The target is the putative regulatory protein THA_332 from Thermosipho africanus.

Target sequence: MFGLINIGFGNVIAGDRIVAIVNPESAPLKRLKEDAKEEGKLIDATYGRKTRAILISDSNHIILSAIQPETIAQRFMQSFFEIEEQLDKIRRKG

Starting binder sequence: NEDEYDPNETDDEKYERFMKKLKKLIEEKRRLRGSKDYEDLALMDKDGRSYRRLKIKDGKLVVQ

Backbone model:
């Protein structure tokens, strides 16, 4: 379970709903963003800053973040370990 | 096998390959929802190749 992930400026997402984190520096991703915008599935969480990462959800939403992909991935891992730690404490204490 | 694609792909070909991969990831995630063998999070480069995977297998995080 990945829990809630901070993707910048106080915005959080449900980590379990994300299938990919993608580097935004390519022409195919420009097309992806345009298509998502036309379908009403583009979520801009950059707060006007340069897009550093594109997150793709299992609901076909495209989410733009100003946080680098590796930093977001570290937050996924941290959230998983924090939740597992809390669950392990509950399991051990019965 | 994700690196077997022609490196001389056009931007349109890269987009189509990228979208096909995303569709597979979404379909697998929907199929496995609620399973302990939950399909993973892919980190993908600008060419659509997965360079890291965060997987959950038997309730444990596996980084590949």
């Amino acid at each position: 379970m990945f829990g809630l992930i901070n993707i910048g400026f106080g915005n959080v997402i449900a980590g379990d709903r994300i299938v990919a984190i993608v580097n935004p520096e390519s022409a195919p991703l420009k097309r992806l963003k345009e298509d998502a915008k036309e379908e009403g599935k583009l979520i801009d969480a950059t707060y006007g800053r340069k897009t550093r990462a594109i997150l793709i959800s299992d609901s076909n939403h495209i989410i733009l973040s100003a946080i680098q992909p590796e930093t977001i991935a570290q937050r996924f891992m941290q959230s998983f370990f924090e939740i597992e730690e809390q669950l392990d404490k509950i399991r051990r204490k019965g | 096998n994700e690196d077997e694609y022609d490196p001389n792909e056009t931007d349109d070909e890269k987009y189509e390959r990228f979208m096909k991969k995303l569709k597979k990831l979404i379909e697998e995630k929907r199929r496995l929802r609620g399973s302990k063998d939950y399909e993973d999070l892919a980190l993908m480069d600008k060419d659509g190749r997965s360079y890291r995977r965060l997987k959950i297998k038997d309730g444990k995080l596996v980084v590949q």

All structures and binding effects here are computed predictions, not laboratory measurements.

## Round 1

The starting binder, our first reference, receives p.Asp40Ala, p.Ala42Val and p.Leu54Phe. On its strands, Asp40 grazes target Val19, Ala42 forms backbone hydrogen bonds with target Val19 and Ile21, and Leu54 rests against target Met77. Is this variant predicted to bind worse?

No, far better, and it becomes the reference. Ala40 meets target Phe2 and Phe76, Val42 keeps the backbone pairing, and Phe54 spreads across target Ala73, Phe76 and Met77. Shedding a charge and adding a ring probably suit this hydrophobic patch, though no replacement can be credited alone.

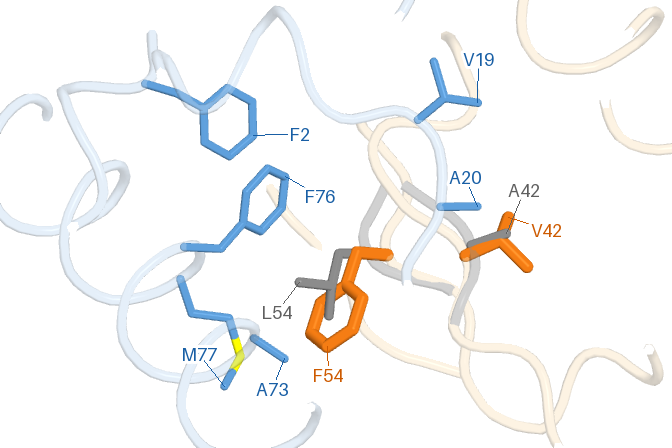
Binder p.Leu54Phe and p.Ala42Val (old side chains gray, new orange), with target Val19, Ala73, Phe76 and Met77 in blue. Dashes in these pictures mark polar contacts in a single prediction; the discussion ignores those that don't recur across predictions.

## Round 2

Next come p.Phe18Met and p.Ala40Trp. From the binder's helix, Phe18 touches target Val22, Pro28, Leu29 and Leu32, while Ala40 lies against target Phe2 and Phe76. How does this variant stack up against the reference on predicted binding?

Far behind it. Met18 contacts target Ser26 and Ala27 instead, and Trp40 reaches only the partners alanine already had. Lost hydrophobic packing, crowding by tryptophan, or both may be responsible.

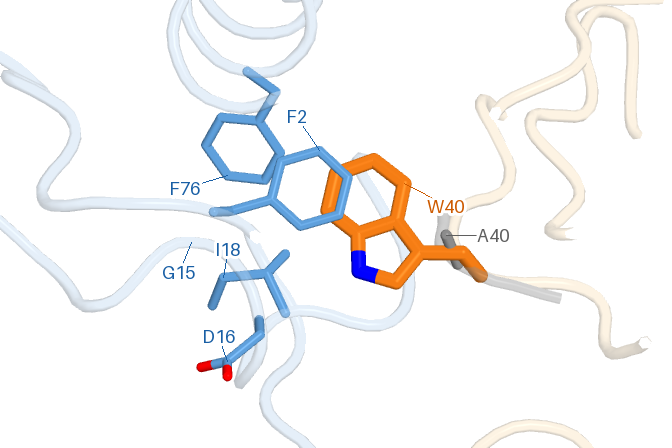
Binder p.Ala40Trp with target Phe2, Ile18 and Phe76.

## Round 3

This round combines p.Phe18Leu, p.Lys29Val and p.Leu61Met. Binder Phe18 covers the patch around target Leu29; Lys29, further along the helix, touches target Asp16 and Val19 and hydrogen-bonds to the Ile18 backbone. On the binder's third strand, Leu61 meets target Met77, Phe80 and Phe81. Is predicted binding better, worse or the same?

About the same, so the reference stays. Leu18 only brushes target Leu29 and Leu32, Val29 retains target Val19, and Met61 contacts target Phe2, Phe76, Met77 and Phe80. Gains and losses may cancel.

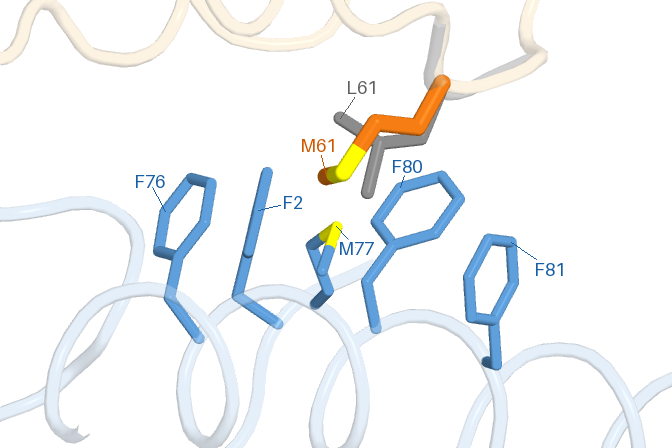
Binder p.Leu61Met with target Phe2, Phe76, Met77, Phe80 and Phe81.

## Round 4

Consider p.Asp45Asn with p.Phe54Ile. Binder Asp45, on the first strand, skims target Asn23 and Ser26, and Phe54 covers target Ala73, Phe76 and Met77. Is the variant expected to outperform the reference at binding?

No, it underperforms by a wide margin. Asn45 gains a backbone hydrogen bond to target Ser26, but Ile54 loses target Ala73, and the binder's helix gives up contacts with target Leu29 and Leu32. An aromatic ring may cover the target helix better, although the replacements are not separated.

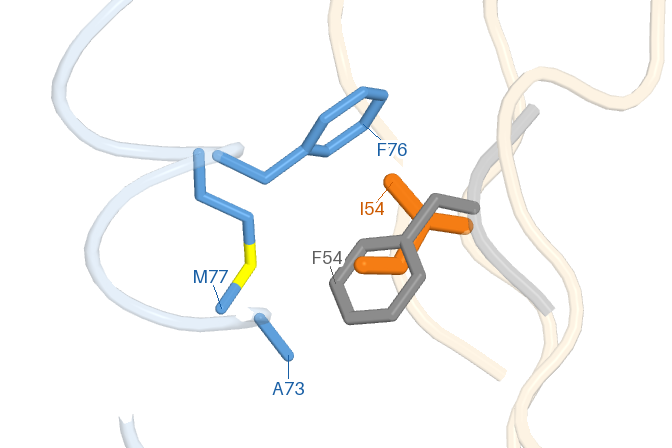
Binder p.Phe54Ile with target Ala73, Phe76 and Met77.

## Round 5

The replacements are p.Met44Phe and p.Ser50Pro. Binder Met44 pairs its backbone with target Ile21 and Asn23 and leans on Val22; Ser50, in a binder loop, has no lasting target contact. Should we expect weaker binding?

No, slightly stronger in the prediction, and both replacements carry forward. Phe44 keeps methionine's contacts and adds target Ala20, while Pro50 stays off the target. The ring may cover the target strand more fully, or proline may steady the loop.

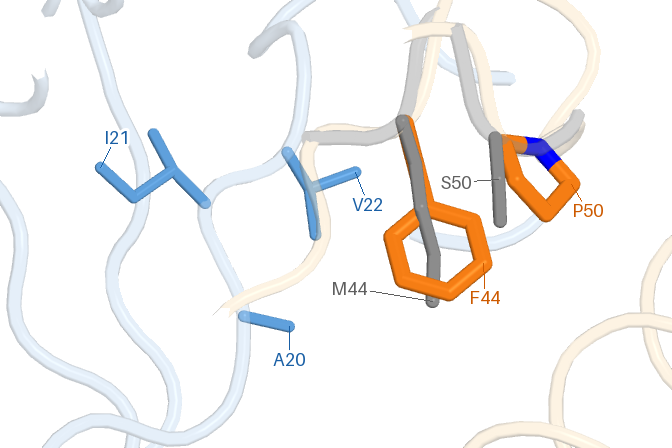
Binder p.Met44Phe and p.Ser50Pro with target Ala20, Ile21 and Val22.

## Round 6

Now take p.Glu16Trp and p.Lys46Gln. Binder helix residue Glu16 hardly reaches target Arg31; loop residue Lys46 touches target Asn23 and pairs with the Ala27 backbone. Where does predicted binding stand against the reference?

Roughly level, and neither is kept. Trp16 remains marginal, and Gln46 preserves lysine's contacts while adding target Glu25. A large ring apparently offers little where it scarcely meets the target.

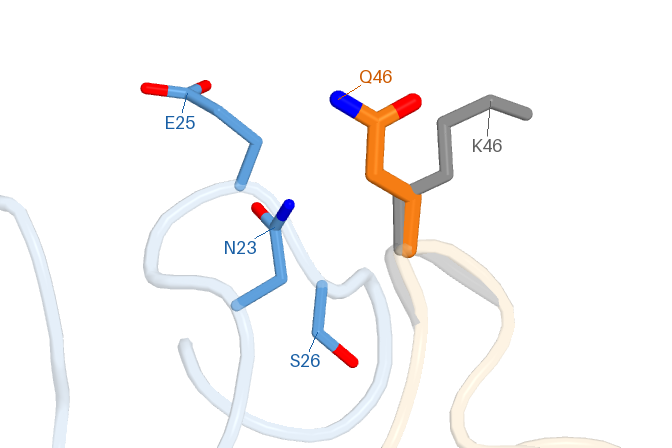
Binder p.Lys46Gln with target Asn23, Glu25 and Ser26.

## Round 7

Both p.Val42Ser and p.Phe44Pro fall on the binder's first strand. Val42 pairs with the backbone of target Val19 and Ile21; Phe44 pairs with target Ile21 and Asn23 and covers Ala20 and Val22. Would you expect better, worse or unchanged binding?

Far worse, as modelled. The binder cannot be placed reliably, so new contacts cannot be assigned. Proline lacks an amide hydrogen and restricts the backbone, which probably disrupts the strand pairing.

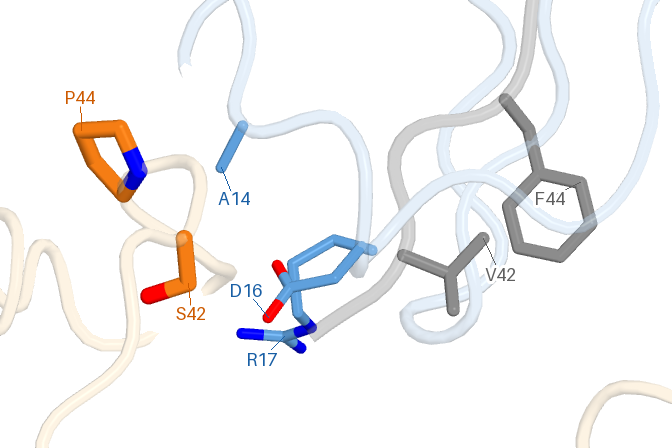
Binder p.Val42Ser and p.Phe44Pro, with the old binder overlaid on the new pose and target Ala14, Asp16 and Arg17 drawn.

## Round 8

Here the binder takes p.Tyr15Lys, p.Tyr51Lys and p.Ile56Met. Its Tyr15 lies against target Pro28, Arg31 and Leu32 and hydrogen-bonds to Asp35. On its second strand, Tyr51 hydrogen-bonds to target Glu70, and Ile56 touches target Phe2 and Phe80. Does this variant outperform the reference in predicted binding?

No, it underperforms. Lys15 retains only target Pro28, Lys51 forms a salt bridge with target Glu70, and Met56 keeps isoleucine's partners. Losing the broad ring of binder Tyr15 is a plausible cause, though it is not isolated.

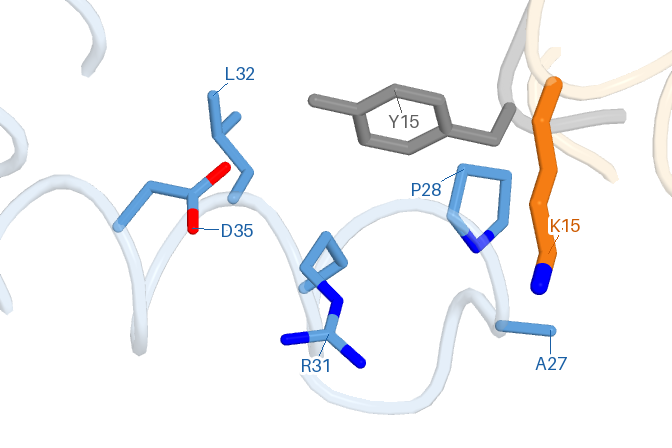
Binder p.Tyr15Lys with target Pro28, Arg31, Leu32 and Asp35.

## Round 9

This variant carries p.Ile26Trp and p.Leu61Met. In the binder's helix, Ile26 sits against target Val19 and Asp58, while Leu61 meets target Phe2, Met77, Phe80 and Phe81. Is it predicted to bind worse?

Yes, worse. Trp26 leaves target Val19 and hydrogen-bonds to the backbone of Asp58, which binder Arg30 no longer contacts. Met61 trades target Phe81 for Phe76. Since Met61 also appears in the level result of round 3, suspicion falls on tryptophan's bulk.

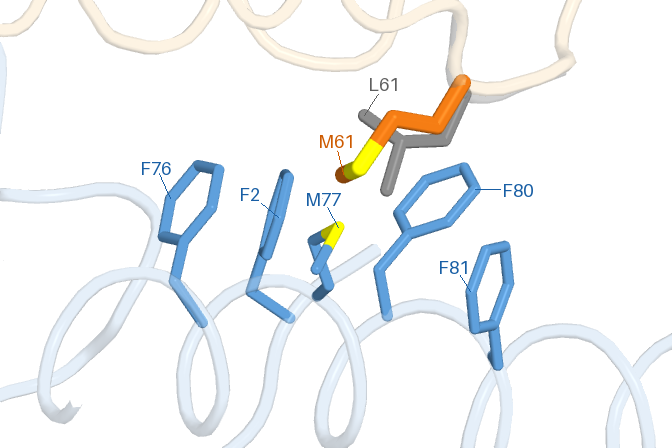
Binder p.Leu61Met with target Phe2, Phe76, Met77, Phe80 and Phe81.

## Round 10

The next pair is p.Arg30Asn and p.Val42Met. Binder Arg30 touches target Asp58 and hydrogen-bonds to its backbone; Val42 pairs with target Val19 and Ile21. How does computed binding stack up against the reference?

Roughly level, so the reference holds. Asn30 and Met42 both preserve those hydrogen bonds, which may matter more here than side-chain size.

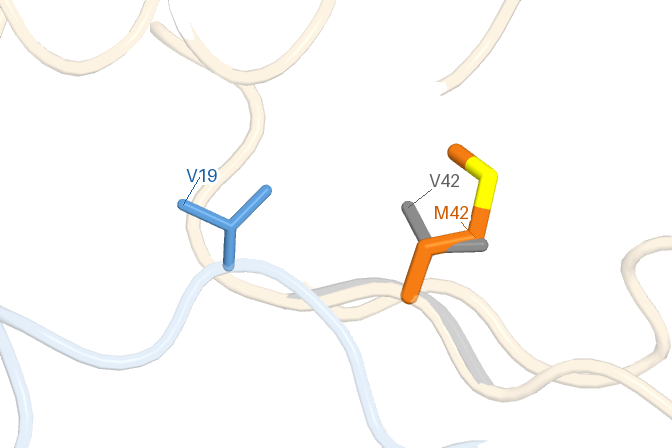
Binder p.Val42Met with target Val19.

## Round 11

Now p.Asp37Glu accompanies p.Val42Ser. Binder loop residue Asp37 has no persistent target partner, and Val42 pairs with the target strand. Is modelled binding better, worse or the same?

About the same, and neither is adopted. Glu37 remains unengaged, and Ser42 keeps the backbone bonds to target Val19 and Ile21. This tolerance of serine points to proline as the likely problem in round 7.

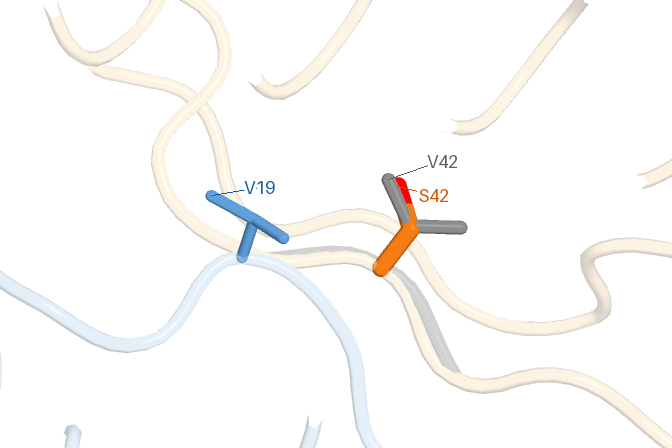
Binder p.Val42Ser with target Val19.

## Round 12

Consider p.Glu28Gln and p.Gly48Leu. Binder helix residue Glu28 makes no consistent target contact, and loop residue Gly48 just grazes target Ser26 and Pro28. Is the variant predicted to outperform the reference at binding?

Yes, slightly, and it becomes the reference. Gln28 still has no partner, while Leu48 settles against target Pro28 and Leu29. Added hydrophobic contact may explain the gain, although binder Phe18 also shifts and neither replacement is tested alone.

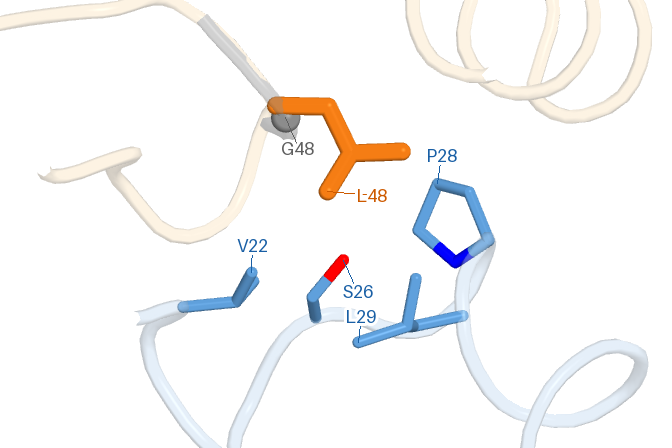
Binder p.Gly48Leu with target Val22, Ser26, Pro28 and Leu29.

## Round 13

This time p.Val42Ser joins p.Phe44Ile. Both old residues pair with the target strand, and Phe44 also covers target Ala20 and Val22. Is binding expected to worsen?

No, it is predicted to be about equal, and the reference stays. Ser42 and Ile44 maintain the pairing; Ile44 touches target Val22 but loses Ala20. An intact backbone appears more important here than the ring.

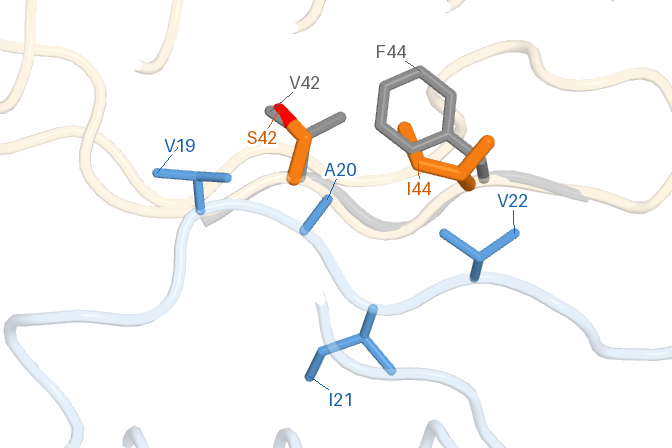
Binder p.Phe44Ile and p.Val42Ser with target Val19, Ala20, Ile21 and Val22.

## Round 14

The replacements are p.Asp11Leu and p.Lys60Tyr. Binder helix residue Asp11 rests on target Pro28, and third-strand Lys60 brushes target Phe80. How does predicted binding compare with the reference?

Roughly level, so neither is retained. Leu11 still meets target Pro28, and Tyr60 finds no stable partner. Extra hydrophobic bulk seems to add little at these edges.

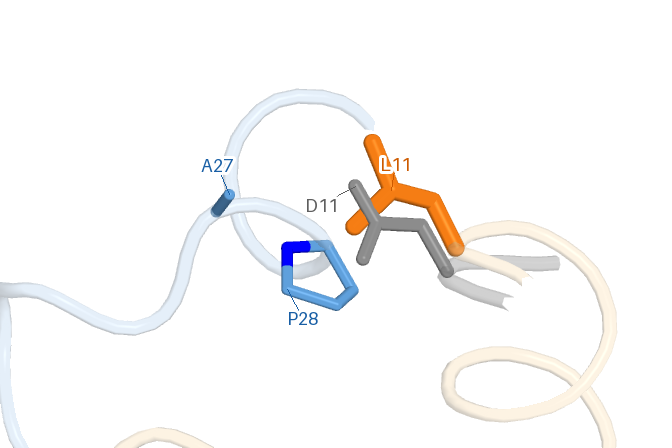
Binder p.Asp11Leu with target Ala27 and Pro28.

## What the predictions favor

The best design combines rounds 1, 5 and 12. Its interface is confidently modelled, and it is predicted to bind far better than the start.

Its sequence: NEDEYDPNETDDEKYERFMKKLKKLIEQKRRLRGSKDYEALVLFDKDLRPYRRFKIKDGKLVVQ

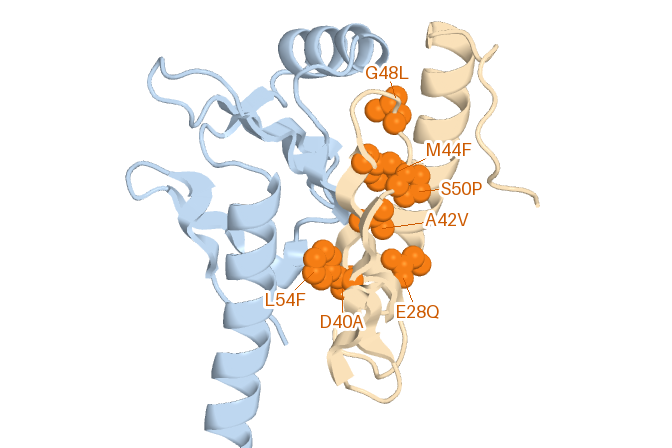
The final complex, with the target pale blue, the binder pale orange and side chains that differ from the start as orange spheres.

The predictions favor a binder strand that pairs through positions 42 and 44 with target Val19, Ile21 and Asn23. Position 42 accepts valine, serine or methionine; position 44 suits a hydrophobic residue with a free backbone amide.

Against the target's patch of Phe2, Phe76, Met77 and Phe80, they favor a small nonpolar residue at binder position 40, phenylalanine at 54, and aliphatic side chains at 56 and 61. Around target Pro28, Leu29 and Leu32, the favored binder has Tyr15, Phe18 and Leu48. Near target Asp58, it has isoleucine at 26 and a hydrogen-bond donor at 30.

Because replacements come in groups, individual preferences remain inferences. The predictions argue most against proline at binder position 44, and also caution against tryptophan at 26 or 40, lysine at 15, methionine at 18 and isoleucine at 54.